Student: The target is an HNH endonuclease signature motif containing protein from Alphaproteobacteria: MAKLTYAQVSEVLKLAPETGRLFWRKRPTHLCKDEHQAKVWNSLYAGKEALYSINSAGYRTGCIFRSQQLAHRVVWLLHSGEWPTHNIDHINGIRTDNRIANLRAVTKAENLRNRALSSKNTSGVMGVHWSAKDERWIAAIIHDGRYIHLGSFVAFDDAVAARKGGEREYGFHPNHGRPA

The starting minibinder is: MKAIDIVRRFLQENNLPSEEFESFLASSEANGGKIDLAEFARLLQRAGKVPPRTIDKLLDALHDAQ

Backbone model:
């Protein structure tokens, strides 16, 4: 499968660093089937915002050369020169805010460990489980391959709040997969 | 399939028919079915946002028909 390169994407898209938004450049004729089609495409899209649709998970998305892409991953590519090797989380939790300062790479180990915790709990909430021994709700998260105890709580809602706080502190995001 | 038929089908499938597009098609029929792509693009701009993928499909079809 051929992946779009930095050179290919940078030739057709411009990143506005102040907003993290992407805009179509004028497309050169060699990237179109002929000169007439290039003129039509450019009259419709050149200078206009690209990858602005919002998918069901709340991320900005769109197509580049008929290849579906997530806007935050394209921002990362244009900023760093390389595709991210890990999932990208939004630091402030706003999935449409793609300024590079708001983007953080999340390691595969963090994602896998946090999913494993979820698969074993009985509460239905990731990283929160009942301890019959302690008669309390336990909140935990895995970060850098280490189990982190976020607290034990009499009230279930307090354990859930602690788990959510841990997710923000350690950058875990429950929806870490890339959309298709 | 003729170019004008491809354009007519595109307009119907994307809910774009209007008096401006009907007049455009009539002019094209009077000119042997030839499509003025520059004028068509101007009309599409006025009609609103058409997704790039949708336009790519149209342009591919028109290229393949010539």
């Amino acid at each position: 499968m051929a992946k779009l390169t930095y050179a290919q994407v940078s030739e057709v898209l411009k990143l506005a660093p102040e907003t993290g938004r992407l805009f179509w450049r004028k497309r050169p004729t060699h990237l179109c089937k002929d000169e007439h089609q290039a003129k039509v495409w450019n009259s419709l899209y050149a200078g206009k915002e690209a990858l602005y649709s919002i998918n069901s998970a709340g991320y900005r998305t769109g197509c580049i050369f008929r290849s579906q892409q997530l806007a935050h991953r394209v921002v990362w590519l244009l900023h760093s020169g390389e595709w991210p090797t890990h999932n990208i989380d939004h630091i402030n939790g706003i999935r449409t805010d793609n300024r590079i300062a708001n983007l953080r790479a999340v390691t595969k180990a963090e994602n896998l460990r946090n999913r494993a915790l979820s698969s074993k709990n009985t509460s239905g909430v990731m990283g929160v489980h009942w301890s019959a021994k302690d008669e309390r709700w336990i909140a935990a998260i895995i970060h850098d391959g280490r189990y982190i105890h976020l607290g034990s709580f009499v009230a279930f809602d307090d354990a859930v709040a602690a788990r959510k706080g841990g997710e923000r502190e350690y950058g875990f995001h429950p929806n870490h997969g890339r959309p298709a | 399939m003729k170019a004008i038929d491809i354009v007519r089908r595109f307009l119907q499938e994307n809910n774009l028919p209007s008096e401006e597009f009907e007049s455009f098609l009539a002019s094209s029929e009077a000119n042997g079915g030839k499509i003025d792509l520059a004028e068509f693009a101007r009309l599409l701009q006025r009609a609103g946002k058409v997704p790039p993928r949708t336009i790519d499909k149209l342009l591919d079809a028109l290229h393949d028909a010539q």

Tutor: Every structure and outcome here is computed rather than measured.

Student: What happens when the first round changes the binder's aspartate 56 to glycine and leucine 59 to phenylalanine?

Tutor: The variant ranks worse and cannot be placed reliably on the target. Both positions lie in helix 4, where Asp56 grazes the target's Trp41 and Arg66, and Leu59 rests against its Gln37 and Val40. Glycine may loosen the helix, or phenylalanine may crowd its neighbors. The starting design remains the template.

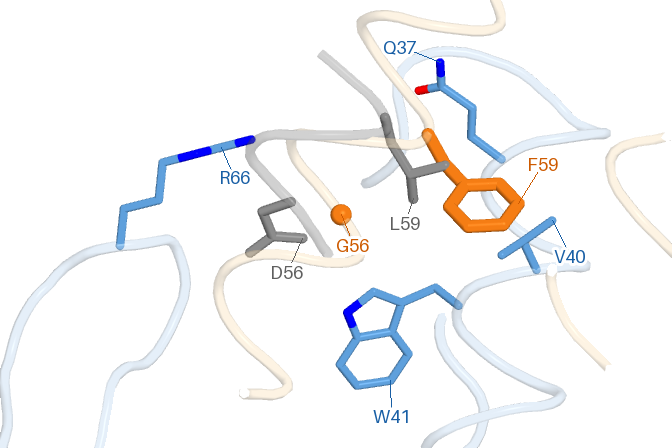
Leucine 59 to phenylalanine and aspartate 56 to glycine, overlaid on the template's pose near target Gln37, Val40, Trp41 and Arg66, with old side chains gray, new ones orange and the target blue. Throughout, dashed lines are the polar contacts of just the one model drawn; some don't hold up in repeat predictions, and the text doesn't count them.

Student: What about glutamine 45 to histidine with aspartate 56 to lysine?

Tutor: That ranks worse, with no dependable placement. Gln45, in helix 3, hydrogen-bonds to the backbone of target Ser43, a bond a histidine ring may struggle to reproduce. Lysine also brings positive charge near the target's Arg66.

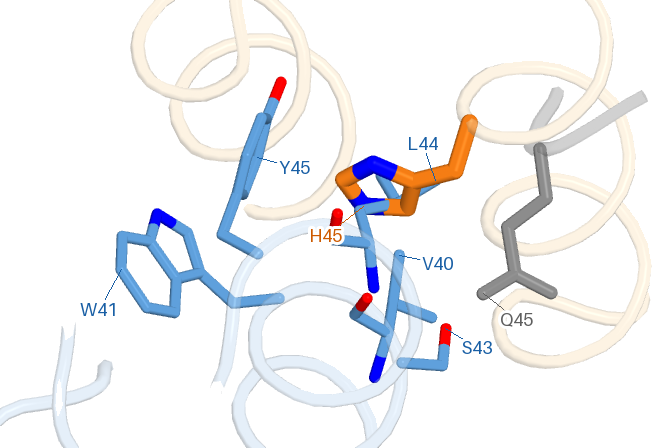
Glutamine 45 to histidine, overlaid near target Ser43, Leu44 and Tyr45.

Student: And valine 50 to tryptophan with leucine 59 to histidine?

Tutor: It ranks worse, and its position is uncertain. Val50, in the loop before helix 4, makes a backbone hydrogen bond to target Tyr45. A bulky tryptophan could distort that loop, while histidine is a polar substitute for leucine against target Val40.

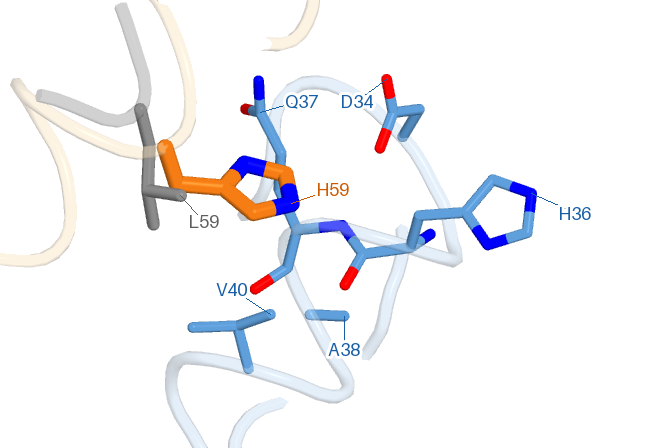
Leucine 59 to histidine, overlaid near target Gln37 and Val40.

Student: Next is lysine 49 to proline with histidine 63 to tryptophan.

Tutor: This ranks far better and becomes the template. In helix 4, His63 lies against target Lys33, whereas the broader Trp63 covers both Lys33 and Asp34. In the loop, Pro49 gives up lysine's contact with target Tyr52 but may stiffen the backbone. Either substitution could be responsible. The gain comes even though binder Leu37 and Leu59 leave target Val40, and Asp60 stops packing against target Lys33.

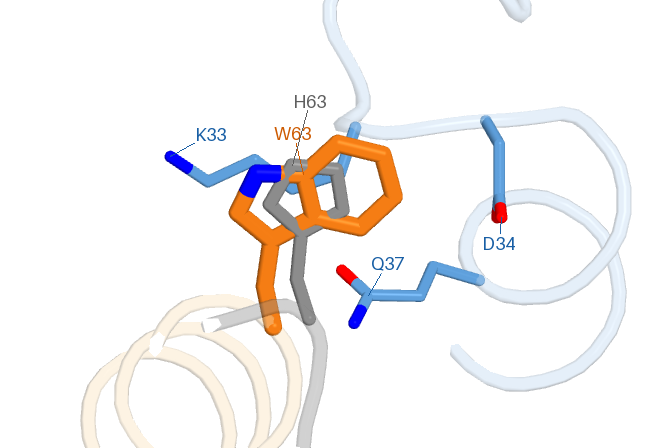
Histidine 63 to tryptophan beside target Lys33, Asp34 and Gln37.

Student: How do alanine 41 to leucine and proline 51 to glycine fare?

Tutor: They rank far worse, leaving the arrangement unresolved. Ala41, in helix 3, sits against target Leu44, perhaps with little room to spare. Pro51 makes a backbone hydrogen bond to target Tyr45, and glycine could make that loop too flexible.

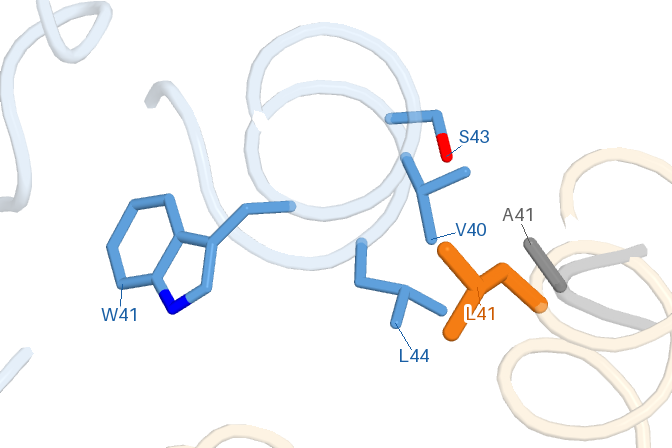
Alanine 41 to leucine, overlaid near target Val40 and Leu44.

Student: Suppose we change glutamine 45 to arginine and aspartate 60 to glutamine.

Tutor: The result ranks far worse, without a trustworthy complex. Asp60, in helix 4, forms a salt bridge with target Arg66, which neutral glutamine cannot do. Arginine may also be too long to keep Gln45's bond to target Ser43.

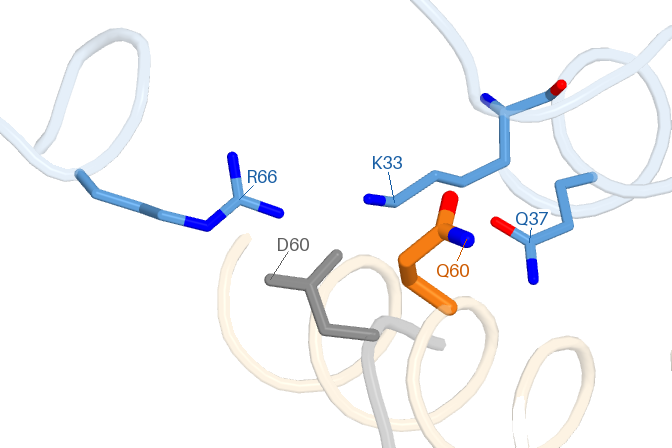
Aspartate 60 to glutamine, overlaid near target Lys33, Gln37 and Arg66.

Student: What does glutamine 45 to lysine do alongside tryptophan 63 to aspartate?

Tutor: The pair ranks far worse, and no clear fit emerges. Besides risking the bond to target Ser43, it trades the ring covering target Lys33 and Asp34 for a small acid, which Asp34 might repel.

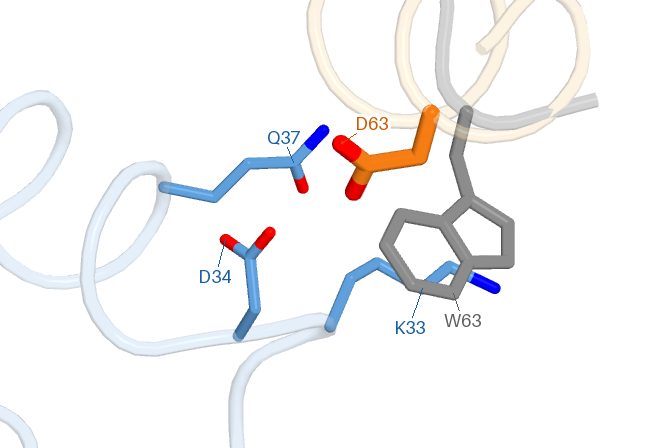
Tryptophan 63 to aspartate, overlaid near target Lys33, Asp34 and Gln37.

Student: And glutamine 45 to glutamate with aspartate 56 to arginine?

Tutor: This round also ranks far worse, with the placement in doubt. Glutamate has glutamine's shape but cannot donate a hydrogen bond to a backbone carbonyl. In this template Asp56 hydrogen-bonds to target Trp41 and lies against Arg66, an unpromising spot for another arginine.

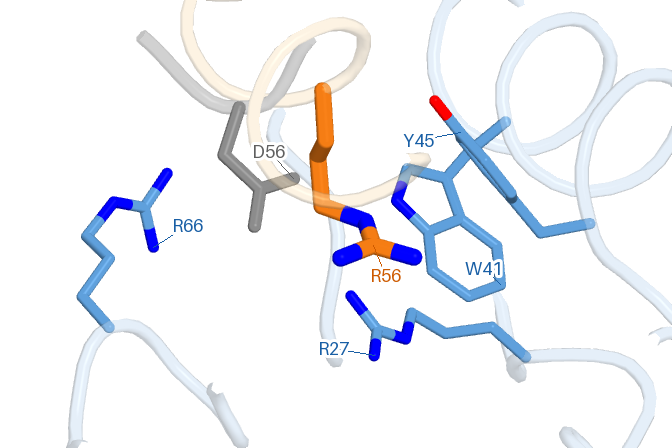
Aspartate 56 to arginine, overlaid near target Arg27, Trp41, Tyr45 and Arg66.

Student: How about proline 52 to arginine with aspartate 56 to threonine?

Tutor: That variant ranks far worse and finds no convincing position. Pro52, at the start of helix 4, nestles against target Trp24 and Tyr45. Those aromatic rings probably suit compact proline better than a long, charged chain, and threonine may fall short of target Trp41.

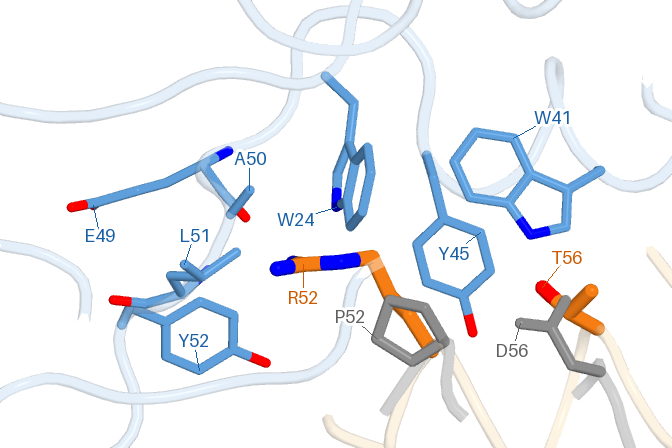
Proline 52 to arginine and aspartate 56 to threonine, overlaid near target Trp24, Trp41 and Tyr45.

Student: What follows from alanine 41 to tyrosine and glutamine 45 to tryptophan?

Tutor: The design ranks far worse, and its orientation is unreliable. These positions are one helical turn apart, facing the target's Leu44 and Ser43. Large rings there could push the helices apart.

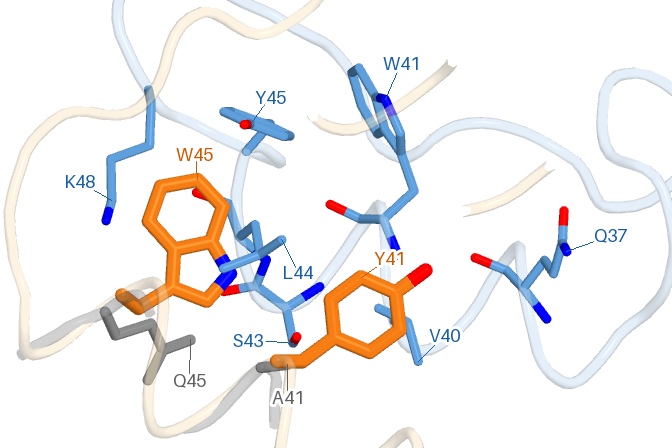
Alanine 41 to tyrosine and glutamine 45 to tryptophan, overlaid near target Val40, Ser43 and Leu44.

Student: Now take alanine 38 to glutamate with arginine 53 to histidine.

Tutor: These rank better, and both enter the template. Ala38, in helix 3, only brushes the target's His36 and Val40. Glu38 reaches farther, lying against target His36 and Lys39 and forming a salt bridge with the lysine. His53, in helix 4, keeps arginine's contact with target Cys63, and Asp56 gains a salt bridge to target Arg27. Better charge matching is a plausible explanation, though neither substitution appears alone.

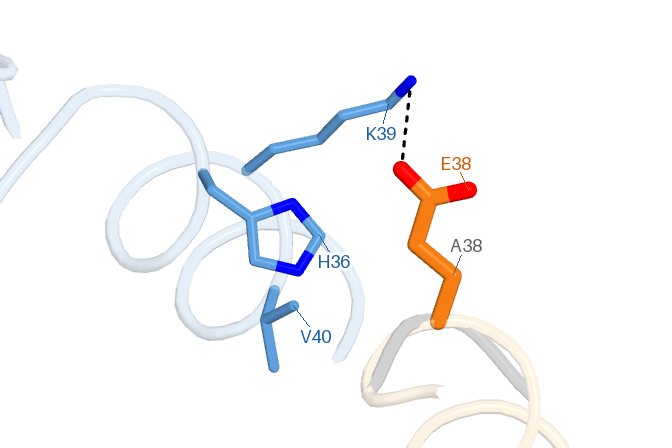
Alanine 38 to glutamate beside target His36, Lys39 and Val40.

Student: What of aspartate 56 to asparagine with tryptophan 63 to arginine?

Tutor: Together they rank far worse, with no credible placement. Asparagine can still hydrogen-bond but lacks the charge to pair with target Arg27. Arg63 replaces a broad ring with positive charge beside target Lys33.

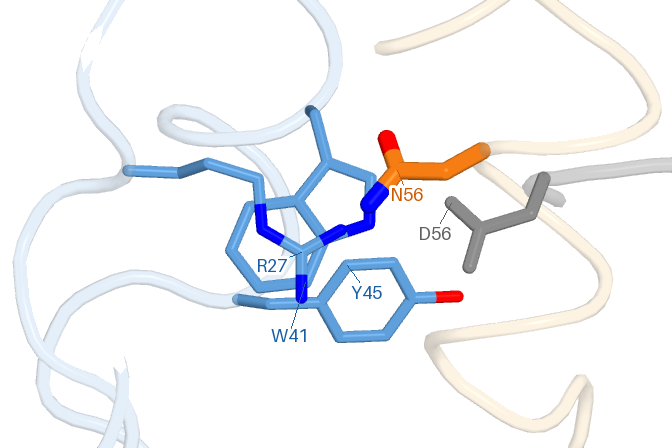
Aspartate 56 to asparagine, overlaid near target Arg27, Trp41 and Tyr45.

Student: And proline 52 to isoleucine with aspartate 56 to leucine?

Tutor: That ranks far worse, and the complex is poorly defined. Leucine's side chain can make neither the salt bridge to target Arg27 nor the hydrogen bond to target Trp41. Isoleucine is nonpolar but may not match proline's fit against target Trp24 and Tyr45.

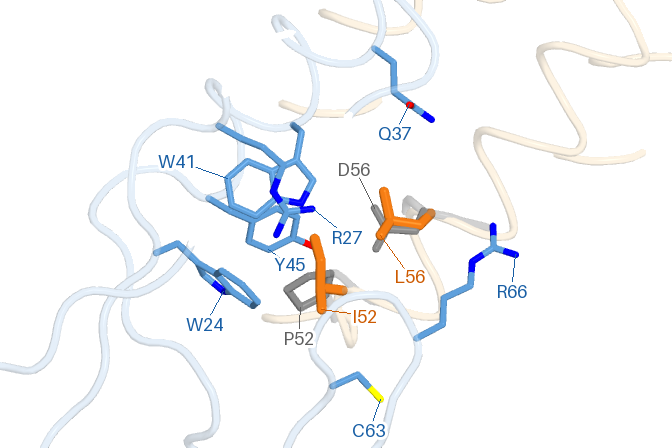
Proline 52 to isoleucine and aspartate 56 to leucine among target Trp24, Arg27, Trp41 and Tyr45.

Student: Where does glutamine 12 to lysine with proline 51 to glutamate land?

Tutor: It ranks about the same, so the template stays. Position 12, in helix 1, has no lasting target contact with either residue. Glu51 exchanges proline's backbone bond to target Tyr45 for a hydrogen bond to target Ser53, apparently an even trade.

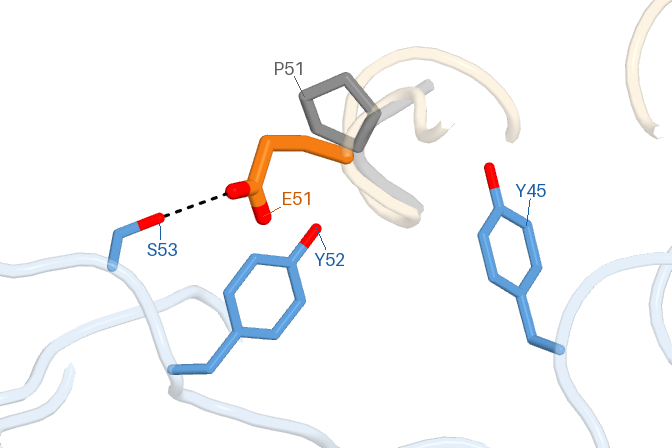
Proline 51 to glutamate beside target Tyr45, Tyr52 and Ser53.

Student: How about valine 50 to proline with isoleucine 55 to methionine?

Tutor: The variant ranks better and takes over as the template. Pro50 keeps the backbone bond to target Tyr45, and Met55, in helix 4, lies against target Leu44 and Tyr45 as isoleucine does. Elsewhere, Leu37 regains target Val40, Pro49 meets target Tyr45, and Pro52 reaches target Trp41. Pro51 loses its backbone bond, and Glu38 stops packing against target Lys39 while keeping the salt bridge. A stiffer loop or a more pliable side chain may let the surfaces settle together.

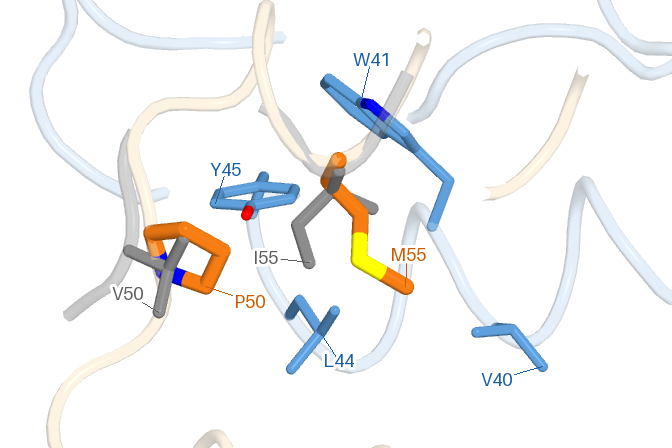
Isoleucine 55 to methionine and valine 50 to proline beside target Val40, Trp41, Leu44 and Tyr45.

Student: And lysine 57 to phenylalanine with leucine 59 to lysine?

Tutor: This ranks far worse, with no reliable fit. Lys57, in helix 4, only skims target Arg66, but Leu59 rests against target Gln37 and Trp41. Lysine there may bury a charge where leucine fits comfortably.

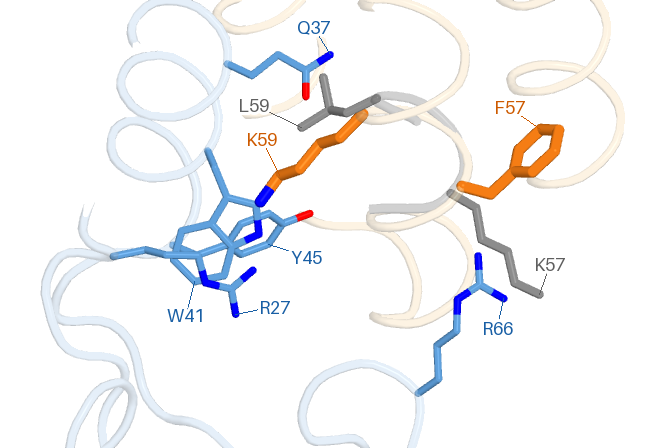
Leucine 59 to lysine and lysine 57 to phenylalanine, overlaid near target Gln37, Trp41 and Arg66.

Student: Which design is best overall?

Tutor: The one carrying Glu38, Pro49, Pro50, His53, Met55 and Trp63. It ranks far better than the start and has a confidently predicted interface: MKAIDIVRRFLQENNLPSEEFESFLASSEANGGKIDLEEFARLLQRAGPPPPHTMDKLLDALWDAQ

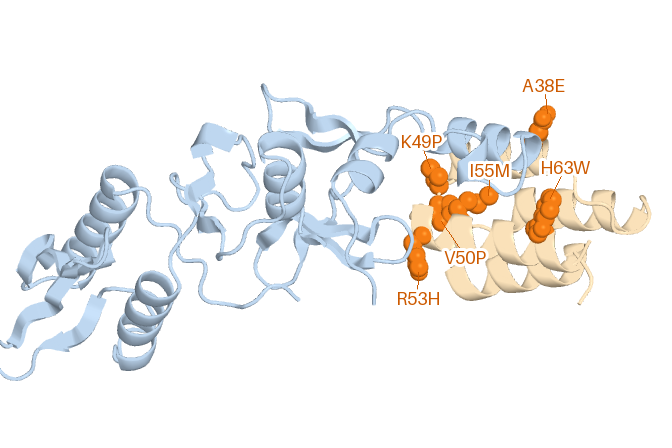
The final complex, with the target pale blue, the binder pale orange and the changed side chains as orange spheres.

Student: What does this target want from a binder?

Tutor: The predictions favor nonpolar side chains along the target helix bearing Val40, Trp41, Leu44 and Tyr45. The binder supplies Leu37, a small Ala41, Leu44, Pro52, Met55 and Leu59, helped by loop prolines at 49 and 50. Around these, the predictions favor Gln45 bonding to the backbone of target Ser43, Trp63 covering target Lys33 and Asp34, and acids at 38 and 56 pairing with target Lys39 and Arg27.

They disfavor bulk at 41, replacing Gln45, Pro52, Asp56 or Leu59, and charged residues in place of Trp63. Because substitutions always come in pairs, the advice on any single position remains an inference.